Designing a minibinder against a DUF1064 domain-containing protein

The target is a DUF1064 domain-containing protein from metagenomes, possibly a single domain of it.

Target sequence: MRWTEEQYETFRKGREKRRPAPVKKRDGMNKTEAAYGEHLEMLKKAGEIVDYRFEPLKLRLADKTYYNPDYLVIYPGHFEIHEVKGFWRDDARLKIKVAAEMFPWFLFRAIQRDGKGWRYEEF

Starting binder sequence: MTTKELLKFAGEYLEEFENIDISEEDIEFLEKQFKRAEKSVANGNFPSKEAEKRHNILAAFIEYIKEKRKR

Predicted structure:
Amino acid sequence: MRWTEEQYETFRKGREKRRPAPVKKRDGMNKTEAAYGEHLEMLKKAGEIVDYRFEPLKLRLADKTYYNPDYLVIYPGHFEIHEVKGFWRDDARLKIKVAAEMFPWFLFRAIQRDGKGWRYEEF
Amino acid sequence: MTTKELLKFAGEYLEEFENIDISEEDIEFLEKQFKRAEKSVANGNFPSKEAEKRHNILAAFIEYIKEKRKR
């Protein structure tokens, strides 16, 4: 069904009036991930990293068990997977540990907000 | 390593590589940035044997995906 211009405007205006509460999505970029992306952009502009990419690939860890890394970060001479954590859950740490063992050519790091900066944990 | 050597090396990691799902757009990005990052390493000097091995496995992964997609 094709929308008329009036139907589209009504739909658009209804969405603009709505101020949805922040919805934490399992696969979406949250505020902390976005802030880290801004940090990576600064590092790229400063020449400290070559480039970065959000959600670059999907890793199958076991049957029906997947891990979607937040960021691929390209350094001179090596690649890192950076996982941004606002809140640690036991299963999240386990998935990263398994991924680091299965795919040891990616260096895995967990990234947490630490005051005005960032804290890194290596796996 | 040569392309032929990389493809043979990729055979050693087929199980692991098959567990990585990557779009065509993302593999093109990865290959582009791998070449840029490689040029940033002074004449292929790696800080360790482990770093060199990781580099070669990633190169093999890229060649694996490219070969798979020629079909």

Nothing here is measured in a lab: every structure and every outcome is a computed prediction.

1. We begin with F29V, in the binder's second helix, a change predicted to destabilize the complex. In the starting design, our first baseline, the F29 ring lies against the target's D51, Y52, R53 and I74. Valine reaches only R53, the binder shifts, and the salt bridge from binder R36 to target D51 goes. The short side chain probably leaves too much of this patch uncovered. We keep the phenylalanine.

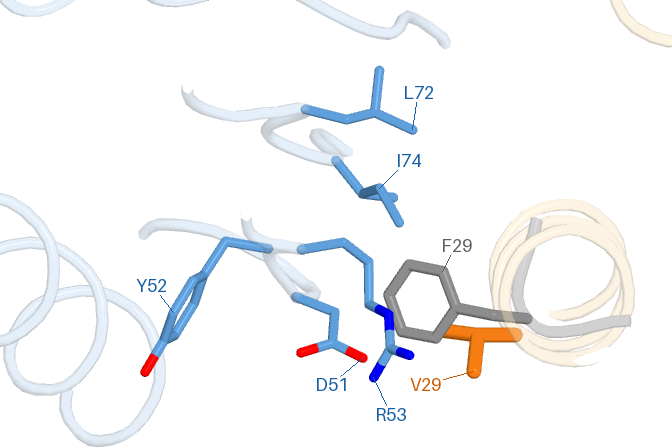
F29V beside target D51, Y52, R53, L72 and I74, with the old side chain in gray, the new one in orange and target residues in blue. Each close-up shows one of several predicted models, with close polar atoms joined by dashes; the text goes by what most predictions agree on, which may be fewer bonds.

2. Next comes F46L, in a binder loop, and it is computed to be essentially neutral. The phenylalanine only grazes target G77, and leucine makes no lasting contact with the target. There seems to be little to lose here, and the baseline stays as it is.

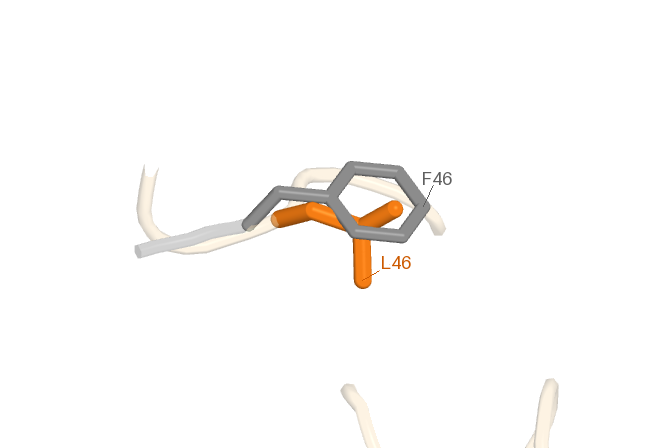
F46L, with the old binder laid onto the new pose and no target residue near enough to draw.

3. This variant pairs E16Q and N19S in the first helix, and the predicted stability of the complex hardly moves. Binder residue 16 trades its contact with target W105 for one with F103. Serine at 19 does what asparagine did, hydrogen bonding to target R60, including backbone to backbone, and resting against R60 and F103. A smaller polar side chain appears able to do this job, but we carry neither change forward.

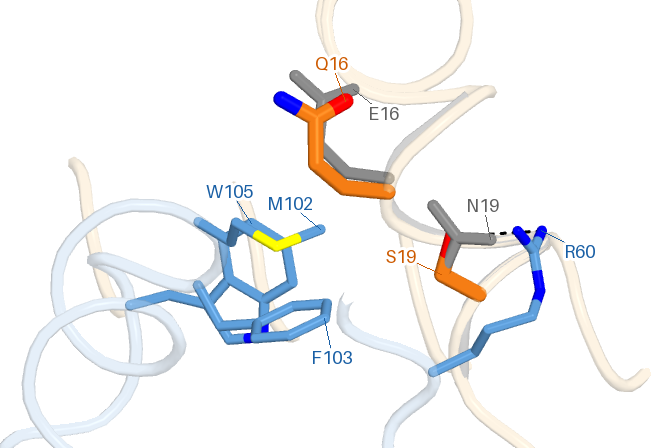
N19S and E16Q near target R60, M102, F103 and W105.

4. With F29W we return to the second helix, and the change is predicted to stabilize the complex. Tryptophan keeps the contacts with target D51, Y52, R53 and I74, extends to P56 and L72, and adds a hydrogen bond to D51. Its indole offers both a broader face and an NH donor, which plausibly suits a patch that mixes nonpolar surface with an acidic group. As with valine, binder R36 loses its salt bridge and binder I20 lets go of target L57, so those losses cannot explain the opposite outcomes. Coverage by residue 29 is the likelier reason. F29W enters the baseline.

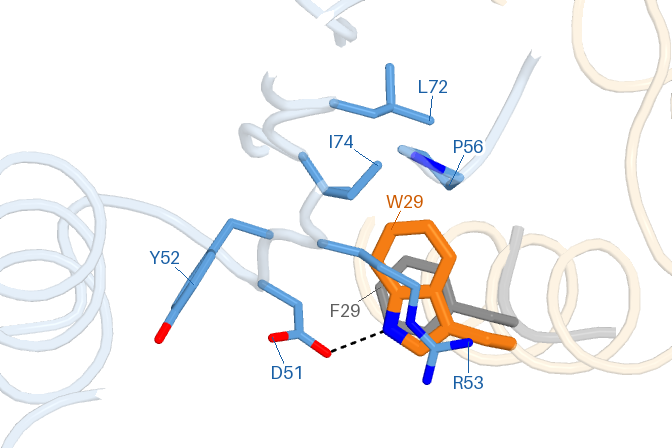
F29W among target D51, Y52, R53, P56, L72 and I74.

5. Two turns along the same helix we try A37S, which is computed to be favorable. In the baseline, alanine sits near target V50 and the stretch from I74 to G77 but scarcely engages them. Serine hydrogen bonds to the backbone of Y75 and G77. A hydroxyl adds very little bulk, and here it seems to find main-chain partners that a methyl group cannot use. The baseline now carries F29W and A37S.

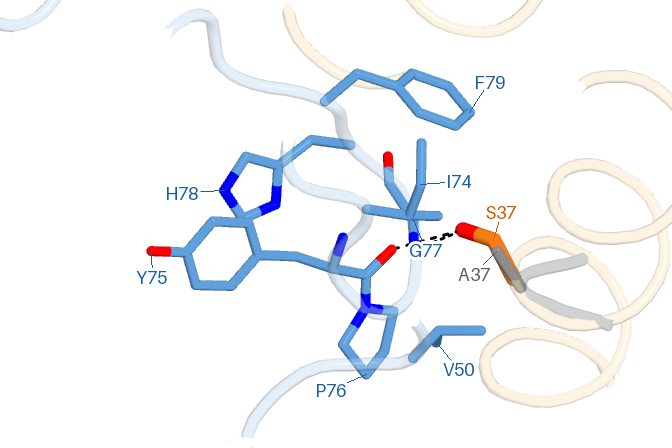
A37S beside target V50 and residues I74 to F79.

6. D21S, in the binder's short strand, leaves predicted stability about where it was. Aspartate and serine both make a backbone-to-backbone hydrogen bond with target K58. That bond does not involve the side chain, which may be why removing a negative charge beside a lysine has so little effect. D21 stays.

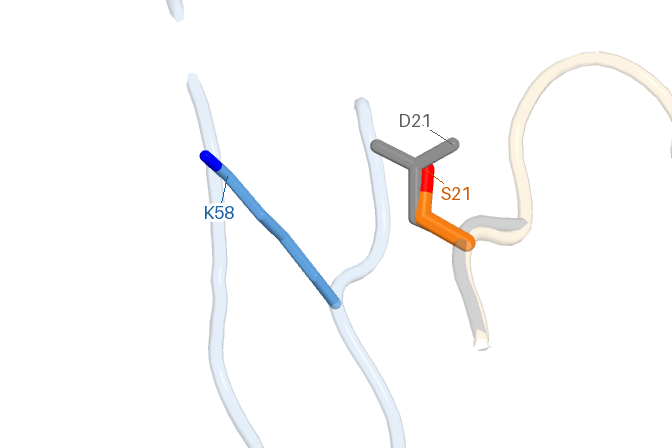
D21S next to target K58.

7. Now we combine I22W in the strand with S37I in the second helix, and together they are predicted to destabilize the complex. Tryptophan leans on target L57, just as isoleucine did. At 37, the hydrogen bonds to the Y75 and G77 backbone give way to nonpolar contacts with P76 and F79, and the binder shifts. Losing the hydroxyl is a tempting explanation, given variant 5, but the bulk at 22 could contribute too. Neither is tested alone, and both are dropped.

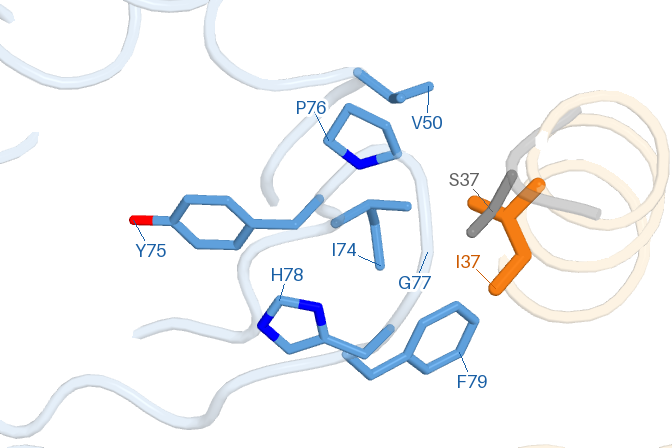
S37I near target Y75, P76, G77 and F79, with the old binder laid onto the new pose.

8. For F17Q, in the first helix, the computed effect is strongly unfavorable. The binder's F17 packs against target W105, whereas glutamine holds no steady contact, and the neighboring E16 loses W105 as well. New contacts from binder Y13 and R54 to target P104 do not make up for it. An exposed tryptophan offers a broad nonpolar surface, and a flexible amide is probably a poor substitute for a ring against it. We keep F17.

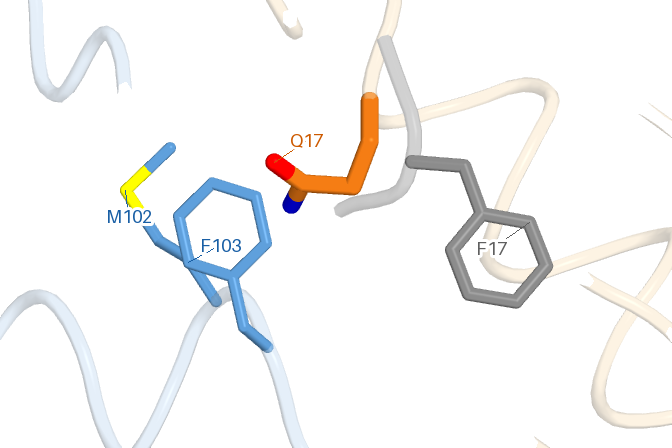
F17Q with target M102 and F103, the old binder laid onto the new pose.

9. In the third helix we make I57M and L58P, a pair computed to be unfavorable. Methionine maintains the contact with target W105, while residue 58 keeps F79 and exchanges F106 for W105. Farther away, several contacts rearrange, with binder N19 losing a hydrogen bond to target R60 and binder I22 leaving L57. Proline lacks the backbone NH that a helix relies on, so it may disturb the binder's fold, though this variant cannot separate it from the methionine. The baseline is unchanged.

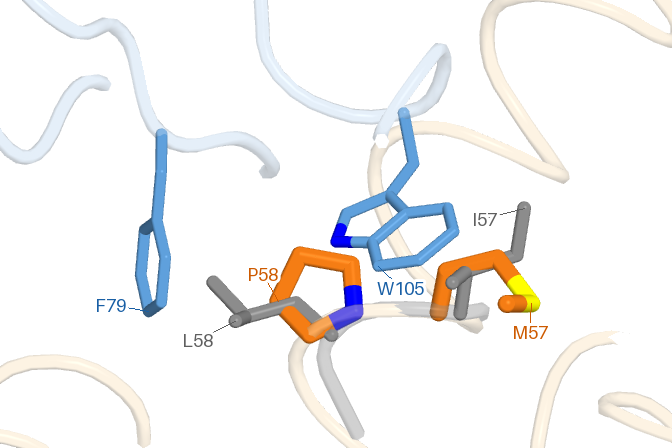
L58P and I57M against target F79 and W105, with the old binder laid onto the new pose.

10. I20R in the strand and R54A in the third helix come next, and they are predicted to destabilize the complex severely. In the baseline, I20 nestles against target L59 and F103, and R54 lies along W105 and L107. The variant cannot be placed on the target with any confidence, so we have no new contacts to read. Putting a charge into a nonpolar site could be costly, and so could stripping a long side chain from W105. We cannot divide the blame, and we discard both.

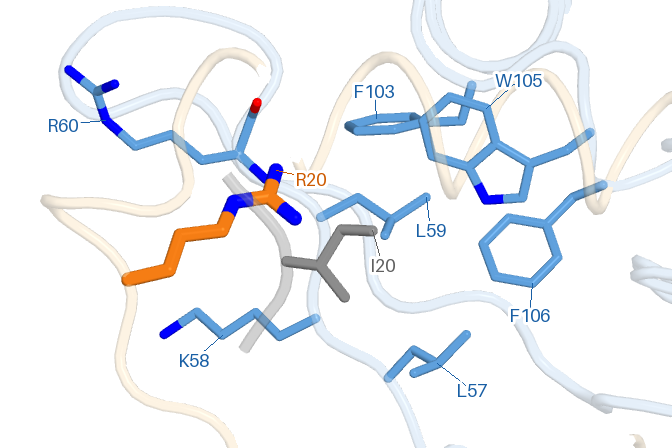
I20R near target L57, L59, F103 and W105, with the variant laid onto the earlier design's pose.

11. What about Q33A, in the second helix? It is computed to make no real difference. Glutamine touches target D51 and I74, and alanine retains only I74. Meanwhile, binder R36 regains its salt bridge to target D51, and binder E25 forms one with R53. These may offset the loss, or the glutamine may simply contribute little. Q33 remains in the baseline.

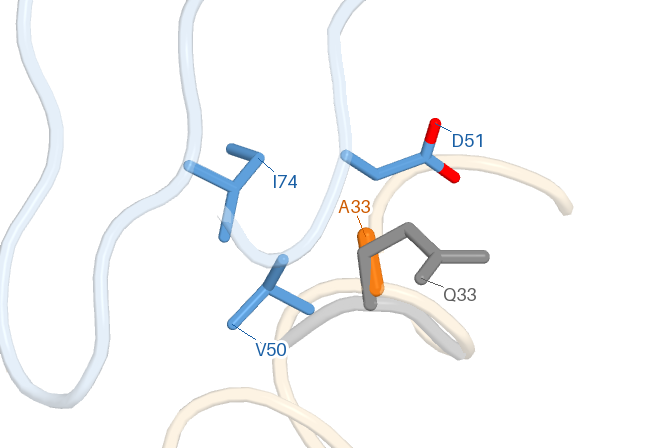
Q33A beside target V50, D51 and I74.

12. Back in the strand, D21Y is predicted neither to stabilize nor to destabilize the complex appreciably. The backbone hydrogen bond to target K58 persists, and the tyrosine now also rests on that lysine. An added contact, then, need not bring a predicted gain, and we leave this one aside.

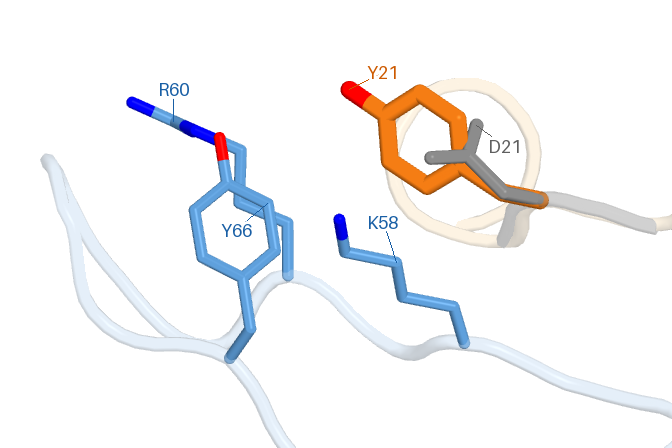
D21Y with target K58, R60 and Y66.

13. At the same position, D21E also comes out roughly neutral in the computation. Glutamate preserves the backbone bond and, being longer than aspartate, lies against target K58. Small polar, aromatic and acidic side chains all fare alike here, which suggests that the main chain does the work. We stay with D21.

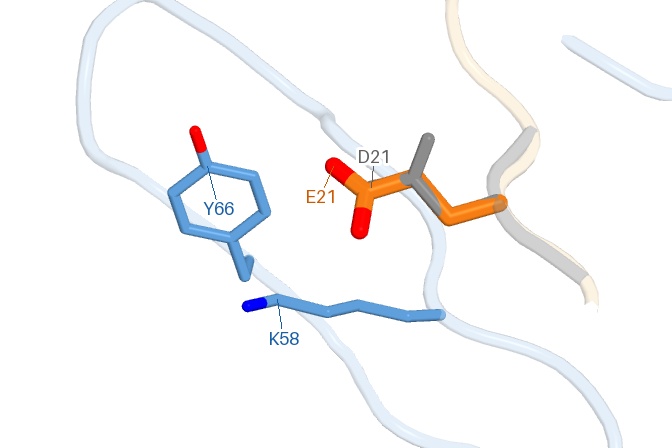
D21E with target K58 and Y66.

14. This variant joins L30I in the second helix to H55F in the third, and it is predicted to stabilize the complex. L30 only brushes target L72 and I74, whereas isoleucine settles against L72. Likewise, H55 is barely in reach of target G77 and F79, whereas phenylalanine packs onto G77, where the lack of a side chain lets a ring approach the backbone. Elsewhere, binder Y13 gains target P104, I20 recovers L57, and R36 forms its salt bridge with D51. Closer nonpolar packing may be seating the whole binder better, although we cannot credit either change alone. Both join the baseline.

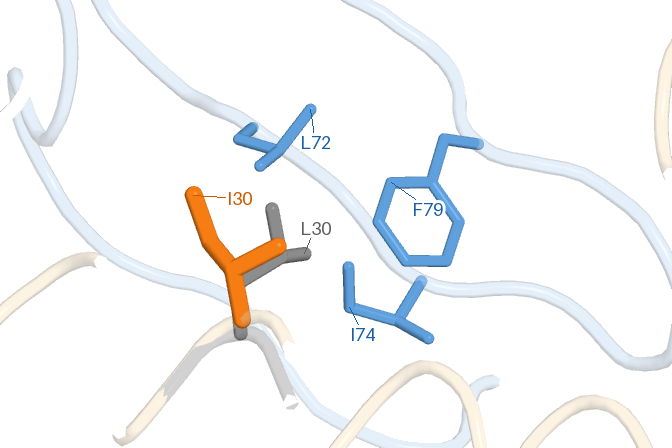
L30I near target L72, I74 and F79.

15. We turn to I20S in the strand, which is computed to be highly unfavorable. Isoleucine packs among target L57, L59 and F103. Of those, serine keeps only L59, though it adds a hydrogen bond to the R60 backbone. The binder shifts, its N19 loses the backbone pairing with R60, and its Y13 moves from target P104 and W105 to M102. The isoleucine probably anchors the strand, and a new hydrogen bond does not replace that nonpolar bulk. This fits variant 10, where the same residue is among those replaced. I20 stays.

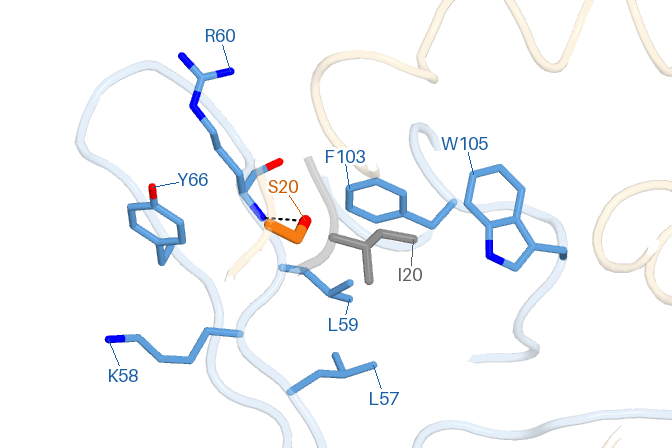
I20S among target L57, K58, L59, R60, F103 and W105.

16. Here we take E16Q on its own, and its predicted effect on the complex is negligible. Glutamate and glutamine both rest against target F103, and the loss of binder I22's contact with target L57 carries no evident cost. As variant 3 also suggests, the charge at 16 seems unimportant. We retain E16.

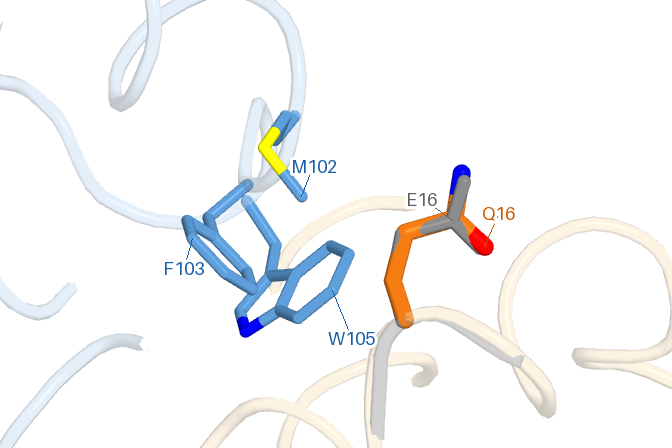
E16Q near target M102, F103 and W105, with the old binder laid onto the new pose.

The best design overall is variant 14, which carries F29W, L30I, A37S and H55F. It is predicted to form a far more stable complex than the starting design, and its interface is modelled with confidence.

Final binder sequence: MTTKELLKFAGEYLEEFENIDISEEDIEWIEKQFKRSEKSVANGNFPSKEAEKRFNILAAFIEYIKEKRKR

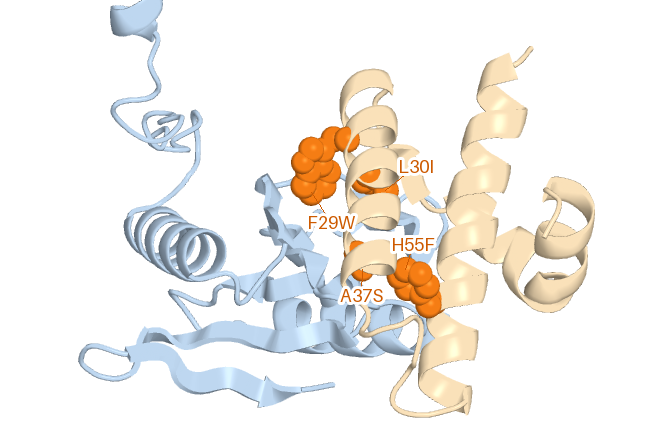
The whole final complex, with the target in pale blue, the binder in pale orange and the side chains that differ from the start as orange spheres.

So what does this target want from a binder? The predictions favor nonpolar anchors on the surface formed by its L57, L59, F103 and W105: isoleucine at binder position 20 and an aromatic ring at 17. Beside them, the binder's backbone at 19 and 21 pairs with target R60 and K58. On the second helix, they favor tryptophan at 29, spanning target D51 to I74, and a small hydroxyl at 37 for the backbone of Y75 and G77. Isoleucine at 30 and phenylalanine at 55 are favored as a pair, while Y13, R54, I57 and L58 round out the packing around target W105. Positions 16, 21, 33 and 46 tolerate the substitutions tried.

The predictions argue against polar replacements at 17 or 20 and against shrinking 29. With less certainty, since each comes with a second change, they also caution against a bulky nonpolar residue at 37, proline at 58 and trimming R54.